Editing a nanobody against bacterial 3-deoxy-manno-octulosonate cytidylyltransferase

The surface covered by this nanobody lay across helices and strands of 3-deoxy-manno-octulosonate cytidylyltransferase. One helical stretch of the target offered exposed isoleucines interspersed with asparagines. Beside it ran a strand carrying a glutamate, an alanine, a valine and a methionine, and a further patch held an isoleucine and lysines. All structures and outcomes here were computed, not measured, with each effect judged by comparing predicted interfaces.

Target sequence: MKITGVIPARWGSSRFPGKPLVMIDSKTMIRRVYDQAKKSKLITNVIVATDDIRIANEIINSGGEAVMTSSEHNTGTDRISEAIKKIGNKAGEIIVNIQGDEPFINPKTIDIAIKELIKNKDAVVSTPVKKISNEKEILNENIVKVAKDEKGYALYFSRSVIPFNRSKKKINYYKHIGLYVYRKNFLSKFVKMKQSENEIAESLEQLRILDNGYKIKTVVIKEESISIDTPADLKKIKKK

Starting nanobody: EVQLVESGGGLVQAGGSLRLSCVASGISLRNNLLAWYRQPPGNERDWVATIYQDRTFYADSVKGRFTVSRDNAKNTLYLQMNSLEPEDTATYYCWDGNTLIWGQGTLVTVSS

Folding the sequences together gives this model.
Amino acid sequence: MKITGVIPARWGSSRFPGKPLVMIDSKTMIRRVYDQAKKSKLITNVIVATDDIRIANEIINSGGEAVMTSSEHNTGTDRISEAIKKIGNKAGEIIVNIQGDEPFINPKTIDIAIKELIKNKDAVVSTPVKKISNEKEILNENIVKVAKDEKGYALYFSRSVIPFNRSKKKINYYKHIGLYVYRKNFLSKFVKMKQSENEIAESLEQLRILDNGYKIKTVVIKEESISIDTPADLKKIKKK
Amino acid sequence: EVQLVESGGGLVQAGGSLRLSCVASGISLRNNLLAWYRQPPGNERDWVATIYQDRTFYADSVKGRFTVSRDNAKNTLYLQMNSLEPEDTATYYCWDGNTLIWGQGTLVTVSS
């Protein structure tokens, strides 16, 4: 089974232009993400999908593969869809969207998410979730909460607190981890779907999937990696 | 059928020059991300040069000696290799970054 990891990376960012090429010790951030993805036991090939030749050549000169994509994409998912179309039959049946700003993503998390999609043929996407241990995260609108059913299928994603706890008992809350595993055929349909009302209201792209009657299978993980969103975030990783 | 075919390899004395060609069929190389790699005997494949539109990039070991270029009318990628050294001995491959397709390779041997 061919399984393609795709790392979307753009040059332009309002908060951090050129972020993919920022140095973290002796390697660029994008090279570190690429190297972590290559450690997956299930991914059969990894590509970087980018709008800027500087990012592409950073991967190419290190022995990796990169695909040039339009600078006009609004989302990383659209960029990945273009890259998959361009490479044709080199693309796997399963596509893994790996965030370009997680230089220490755990390859085991990638493999767990892939296995979860393979096991659950009625799902079109799988994605990790993590039990929230810090109660401040439950109230944080930038932390996406996930309500899931007893079989682990996502019922809803929200920036609000979900589920509502009327029971006065301690309940578990789960946050979404931004790693997505798609069936290739679904990914091509997804990018052509109209944005849904809930997607727009929450600013959460994955709600388009649920609103169109498709299933997302979650998988619980215990460890998450640090995202680099701003230059200040670099200080968090240098102290270790 | 999509193919990249390299040619122009051969035996050359140190200090000499060769020009490699990579002709594409079944795809257009126009404005593509294109690269040359080489695999020395018994070693891993190494990046040599990249061309994208008007931008070119070179490995430190070949800067000033090698020039990558493209002729869109002939659908051909070129590598001009000057001042060849024995360590340039390798099989040279072209690669297209739009399709991820590799050529079959052309052998360059530089004698001391």
């Amino acid at each position: 089974m061919k399984i393609t990891g795709v790392i979307p990376a753009r040059w332009g960012s309002s908060r951090f232009p050129g972020k993919p090429l920022v140095m973290i010790d002796s390697k660029t951030m994008i090279r570190r993400v690429y190297d972590q993805a290559k450690k997956s036991k299930l991914i059969t090939n990894v590509i970087v999908a980018t709008d800027d030749i500087r990012i592409a050549n950073e991967i190419i000169n290190s022995g990796g593969e990169a695909v040039m994509t339009s600078s006009e994409h609004n989302t990383g998912t659209d960029r990945i869809s273009e890259a998959i179309k361009k490479i044709g039959n080199k693309a796997g049946e399963i596509i893994v969207n790996i965030q370009g700003d997680e230089p220490f993503i755990n390859p085991k998390t990638i493999d767990i998410a892939i296995k979860e999609l393979i096991k659950n043929k009625d799902a079109v996407v799988s994605t990790p979730v993590k039990k929230i241990s810090n109660e401040k995260e439950i109230l944080n609108e930038n932390i996406v909460k996930v309500a899931k059913d007893e079989k682990g299928y996502a019922l809803y994603f929200s920036r609000s607190v979900i589920p509502f706890n009327r029971s006065k008992k301690k309940i578990n809350y789960y946050k979404h981890i931004g790693l997505y595993v798609y069936r290739k055929n679904f990914l091509s349909k997804f990018v052509k779907m109209k944005q849904s009302e809930n997607e727009i209201a929450e600013s959460l792209e994955q709600l388009r999937i649920l609103d169109n009657g498709y299933k997302i299978k979650t998988v619980v993980i215990k460890e998450e990696s640090i995202s680099i969103d701003t230059p200040a975030d670099l200080k968090k990783i240098k102290k270790k | 059928e999509v193919q990249l075919v390299e040619s122009g390899g051969g035996l050359v004395q140190a200090g000499g020059s060769l020009r490699l060609s990579c002709v594409a069929s079944g795809i257009s190389l126009r404005n593509n991300l294109l690269a040359w790699y080489r695999q020395p005997p018994g070693n891993e494949r190494d990046w040599v040069a990249t061309i994208y539109q008007d931008r070119t990039f070179y490995a430190d070991s070949v800067k000033g000696r090698f020039t990558v270029s493209r002729d869109n009318a002939k659908n051909t990628l070129y590598l001009q290799m000057n001042s060849l050294e024995p360590e340039d001995t390798a099989t040279y491959y072209c690669w297209d970054g739009n399709t991820l397709i590799w050529g079959q390779g052309t052998l360059v041997t530089v004698s001391s």

Residues are numbered sequentially along each chain, not by an antibody scheme. In the starting design, the binder's L33 (CDR1) rested on target I60 and M68, and its framework W47 on target I60 and N61. In CDR2, T50 hydrogen-bonded to target N57, Y52 lay against target I53 and M68, and F57 against target I53 and N57. In CDR3, W95 met target I60 and E65, and L100 met target E65 and I87. A script made each candidate by editing the incumbent, meaning the best design up to that point. Every edit refers to the binder.

1. L33A+W95M+L100F sharply reduced predicted binding, so the starting design remained the incumbent. The candidate could not be placed reliably on the target, leaving only the old contacts to reason from. Binder L33 and W95 had both covered target I60, and alanine and methionine would offer it much less surface. Phenylalanine also put a rigid ring where leucine had fitted against target E65 and I87. Uncovering target I60 was a plausible cause, but the three edits were not separated.

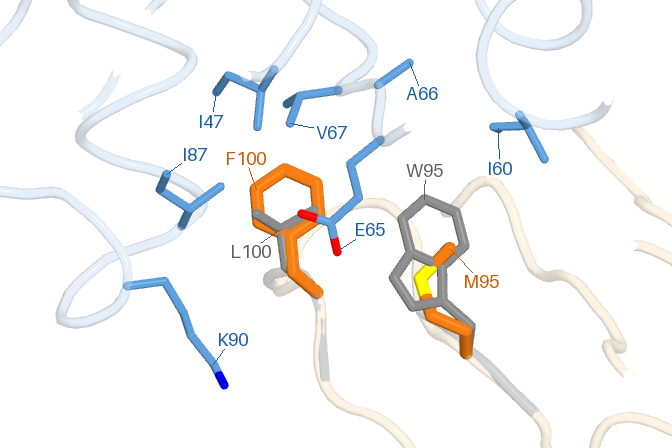
The L100F and W95M edits overlaid on the incumbent's pose near target I60, E65 and I87, with old side chains in gray, new ones in orange and target residues in blue. Only one of the repeated predictions is pictured each time, with dashes for its possible hydrogen bonds; the text follows the consensus of the predictions, so the two can differ.

2. L33Y+Y52P+N98Y made the modelled interaction far weaker and was dropped. No dependable binding arrangement emerged. Tyrosine may have been too large for the space binder L33 occupied by target I60 and M68. Proline removed the ring that had covered target I53 and M68, and would also constrain the CDR2 backbone. Binder N98, in CDR3, had only grazed target K86 and I87. Any of these changes could have contributed.

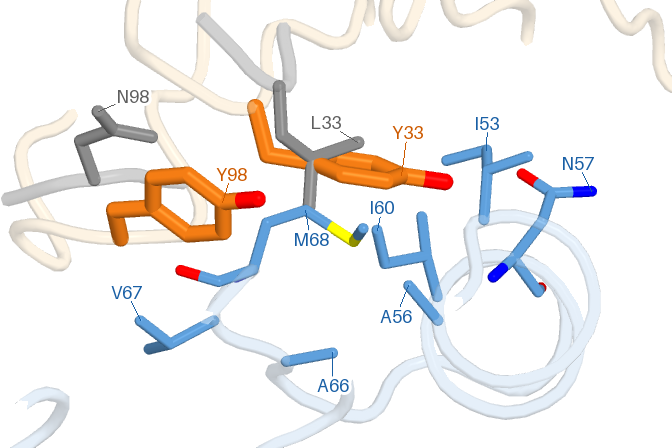
L33Y and N98Y superimposed on the incumbent's pose, with target residues including I53, I60, V67 and M68.

3. L33I+D54G+R55T improved predicted binding, and this candidate became the incumbent. Binder I33 kept the leucine's contacts with target I60 and M68 and added target I53, bridging the hydrophobic side chains of helix and strand. In CDR2, R55 had only brushed target I53 and the like-charged R54, whereas the shorter, neutral threonine settled against that isoleucine. Binder position 54 made no consistent contact before or after, so any effect of glycine was probably indirect. Fuller coverage of target I53 was a reasonable explanation, though no single edit could take the credit.

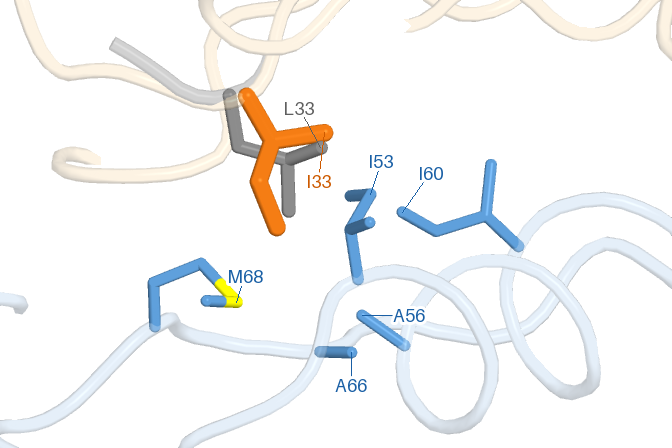
L33I among target I53, A56, I60, A66 and M68.

4. With G97S, the modelled interaction got stronger, and the edit was carried forward. The glycine in CDR3 had made only glancing contact with target A66 and V67. Serine was similarly marginal, while also coming near target I87, so the contacts did little to explain the gain. Serine allows fewer backbone conformations than glycine and may have steadied the loop.

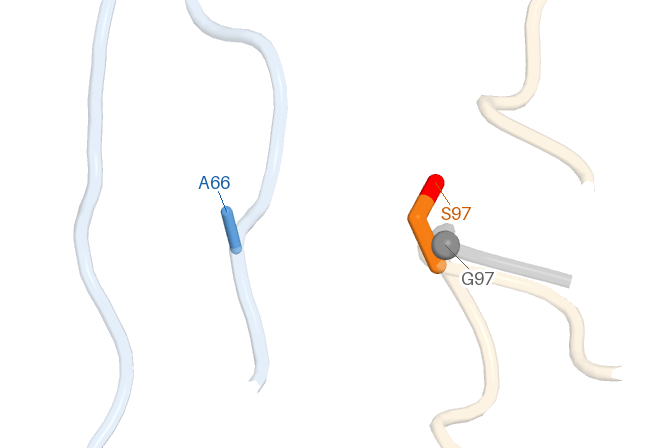
G97S beside target A66.

5. Y52Q+I101D left the nanobody much less likely to bind, by the model, and the incumbent stood. The prediction gave no trustworthy placement. The ring of binder Y52 had lain on target I53 and M68, nonpolar surfaces that a flexible, polar glutamine would probably cover poorly. Binder I101, in CDR3, had scarcely reached target K90. An aspartate could in principle pair with that lysine, but its own effect could not be told apart from the loss of the ring.

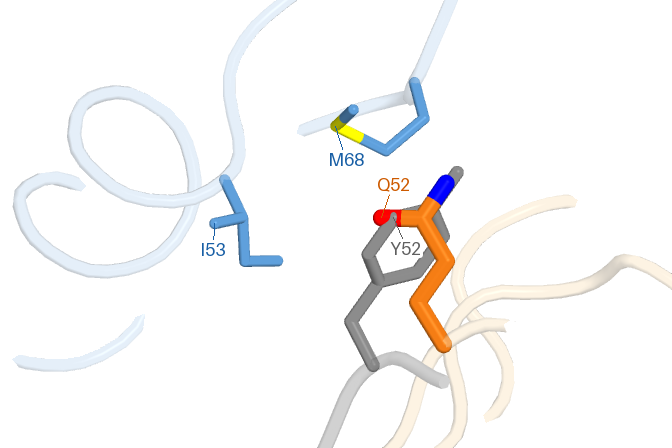
Y52Q with target I53 and M68.

6. F57Y left predicted binding essentially unchanged and was not adopted. The binder's phenylalanine had touched target I53 and N57, while the tyrosine leaned only on the asparagine. Either ring seemed adequate against this helix, and the contact with target I53 from this position was apparently dispensable.

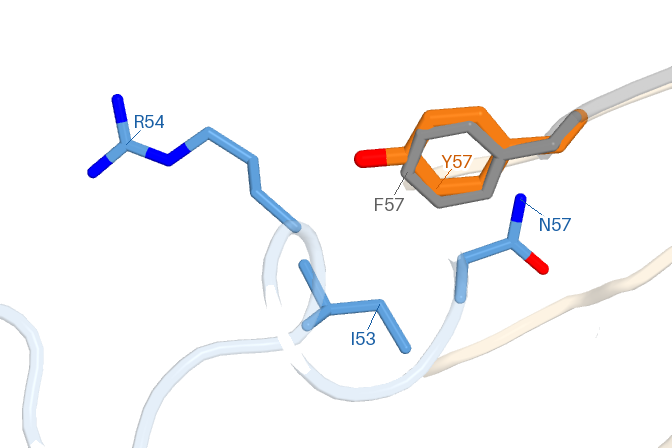
F57Y next to target I53, R54 and N57.

7. L100K was expected to hurt badly, and the leucine stayed. In the incumbent, binder L100 nestled among target I47, E65, I87 and K90, and its backbone hydrogen-bonded to target K90. The new lysine formed a salt bridge with target E65 and still lay against it, but lost the other contacts. An exposed charge pair competes with water, and here it apparently could not repay the lost nonpolar packing and hydrogen bond.

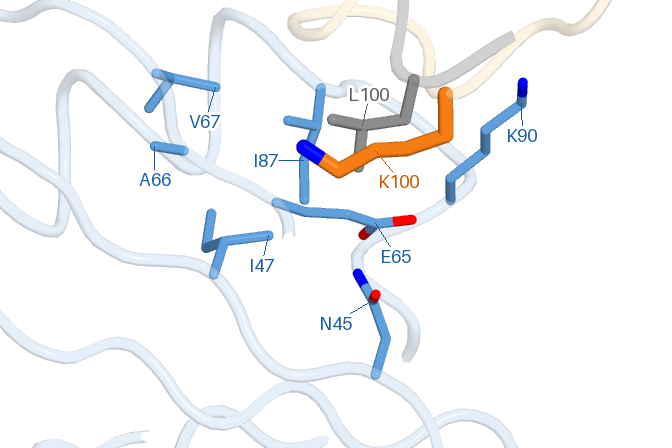
L100K surrounded by target residues including I47, E65, I87 and K90.

8. F57Y+N98P made the nanobody more likely to bind, by the model, and both edits entered the incumbent. Binder Y57 again rested on target N57 alone. Where binder N98 had skimmed target V67, K86 and I87, proline sat against target K86, and the neighboring binder S97 gained a hydrogen bond to the backbone of target A66. Since F57Y alone had been neutral on the same background, N98P was the likely source of the gain. Its ring may have held CDR3 in a shape that presented the serine to the strand.

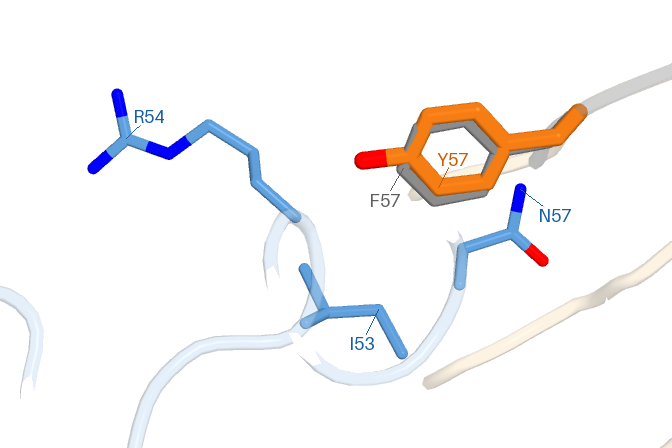
The F57Y edit of this candidate alongside target I53, R54 and N57.

9. Predicted binding was greatly reduced by Y52L+P98L+I101R, and none of the three was kept. Without a credible docked structure, the causes were uncertain. Leucine at binder position 52 was still hydrophobic but lacked the broad ring that had spanned target I53 and M68. P98L gave up the proline's rigidity beside target K86, and I101R brought a positive charge close to target K90.

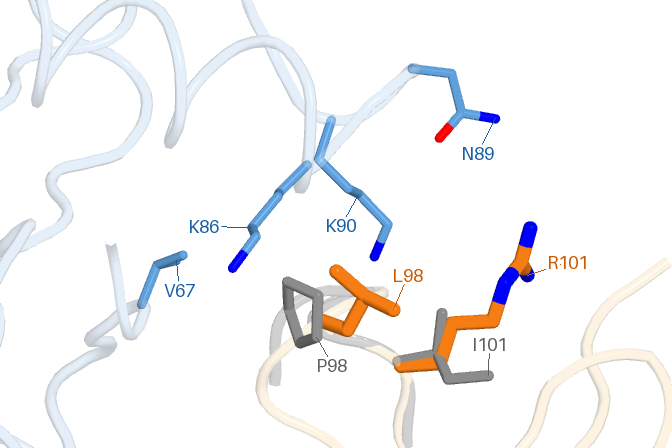
P98L and I101R mapped onto the incumbent's pose, with target V67, K86, N89 and K90.

10. I33Y on its own made the modelled interaction much weaker, so isoleucine was retained. Binder I33 had fitted between target I53, I60 and M68, whereas the tyrosine candidate found no convincing position on the target. The likeliest reading was that this spot had room for a branched aliphatic side chain but not a long ring with a polar tip. It also suggested that tyrosine here could have been enough to account for candidate 2.

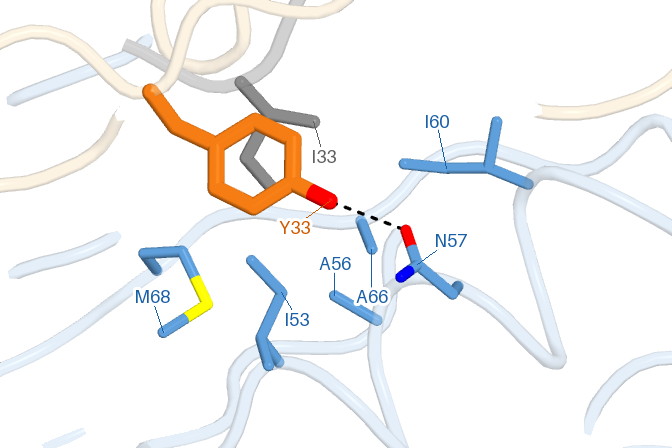
I33Y placed on the incumbent's pose amid target residues including I53, N57, I60 and M68.

11. Y57T reduced predicted binding, though less severely, and was set aside. The tyrosine had lain against target N57, while threonine made only faint contact with target N57 and N61. The unedited binder T50 also lost both its hydrogen bond and its packing with target N57. Given that phenylalanine and tyrosine had performed alike, an aromatic ring here probably helped seat CDR2 against the helix.

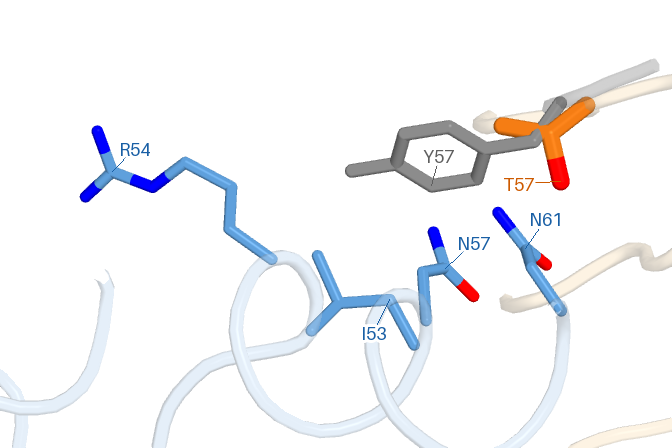
Y57T facing target I53, R54, N57 and N61.

12. After I101V, predicted binding was about the same, and the incumbent kept its isoleucine. Both side chains only just reached target K90, consistent with a peripheral position where one carbon mattered little. The backbone of binder T99 picked up a hydrogen bond to target K90, with no evident benefit.

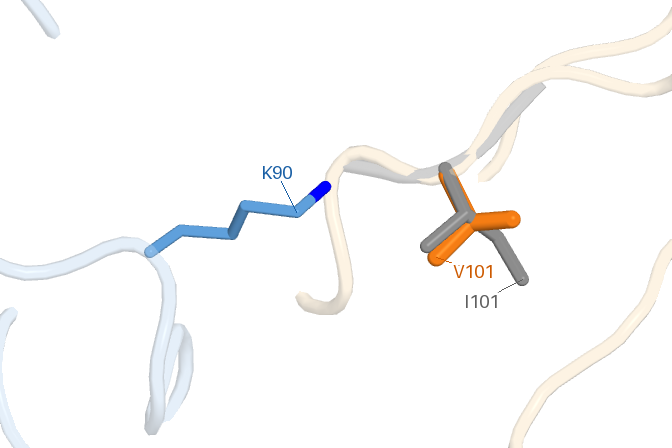
I101V near target K90.

13. Y57F+P98F+T99D was far less likely to bind, by the model, and was discarded. Even so, it gained contacts. Binder F57 lay on target I53, R54 and N57, binder F98 still met target K86, and the backbone of binder D99 hydrogen-bonded to target K90 and to the backbone of target K86. Binder I33 and S97 also reached target V67, and binder T55 closed on target I53. However, the hydrogen bond from binder S97 to target A66 disappeared. The contacts did not readily explain so large a drop. Because the two rings at binder position 57 had seemed interchangeable, suspicion fell on the CDR3 edits, perhaps through a change in loop shape.

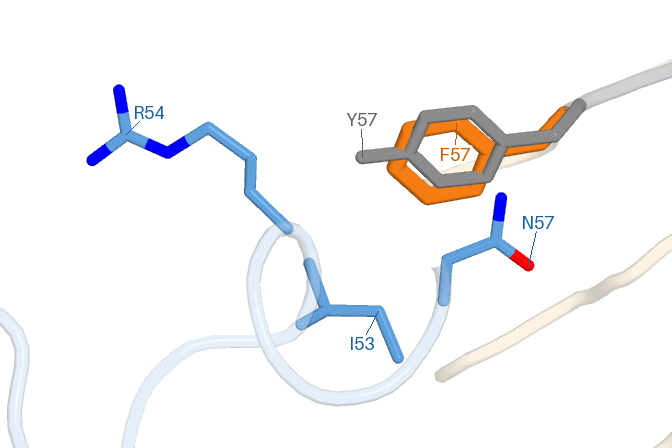
Y57F shown with target I53, R54 and N57.

14. P98K+L100G was expected to hurt a great deal, and the incumbent stayed in place. No reliable complex was predicted. Glycine removed the whole side chain that had rested on target E65, I87 and K90, while lysine put a like charge beside target K86. Both edits would also loosen CDR3. The result agreed with candidate 7 on the value of the leucine, without isolating it.

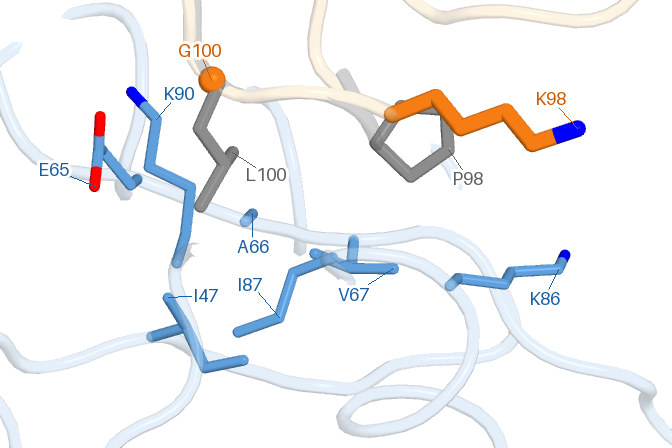
L100G and P98K overlaid on the incumbent's pose, with target residues including E65, K86, I87 and K90.

The best design overall was candidate 8, which carried L33I+D54G+R55T+F57Y+G97S+N98P relative to the start. Its predicted binding was greatly improved over the starting nanobody, and its interface was modelled with confidence.

Final nanobody: EVQLVESGGGLVQAGGSLRLSCVASGISLRNNILAWYRQPPGNERDWVATIYQGTTYYADSVKGRFTVSRDNAKNTLYLQMNSLEPEDTATYYCWDSPTLIWGQGTLVTVSS

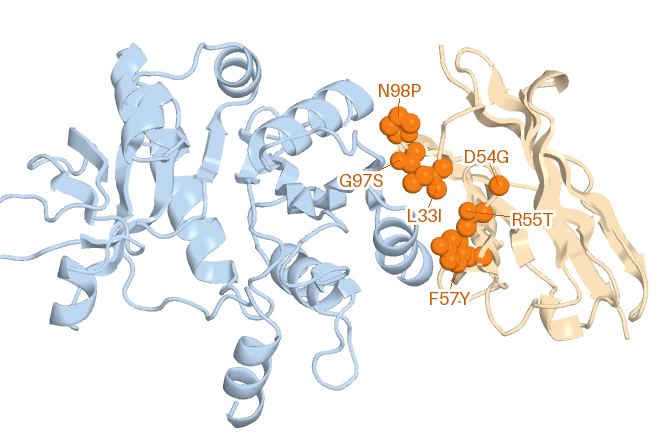
The whole final complex, with the target in pale blue, the binder in pale orange and side chains that differ from the start as orange spheres.

Against this target, the predictions favored close nonpolar coverage of I53, I60 and M68. On the binder, that meant a branched aliphatic residue at position 33, isoleucine in the best design, together with the rings of Y52 and W95, although those two were only ever replaced alongside other edits. Target N57 was best served by phenylalanine or tyrosine at binder position 57, with a hydrogen bond from binder T50. The binder's framework contributed too, though it was never varied: W47 covered target I60 and N61, and Y37 hydrogen-bonded to the backbone of target I60.

In CDR3, the predictions favored serine at 97, bonded to the backbone of target A66, proline at 98 against target K86, and leucine at 100 among target E65, I87 and K90. Binder W95 added a hydrogen bond to target E65, and binder position 101 accepted isoleucine or valine. The clearest things to avoid were a bulky tyrosine at binder position 33, shrinking the ring at 57 to threonine, and trading the leucine at 100 for a salt bridge. Extra contacts alone did not guarantee stronger predicted binding.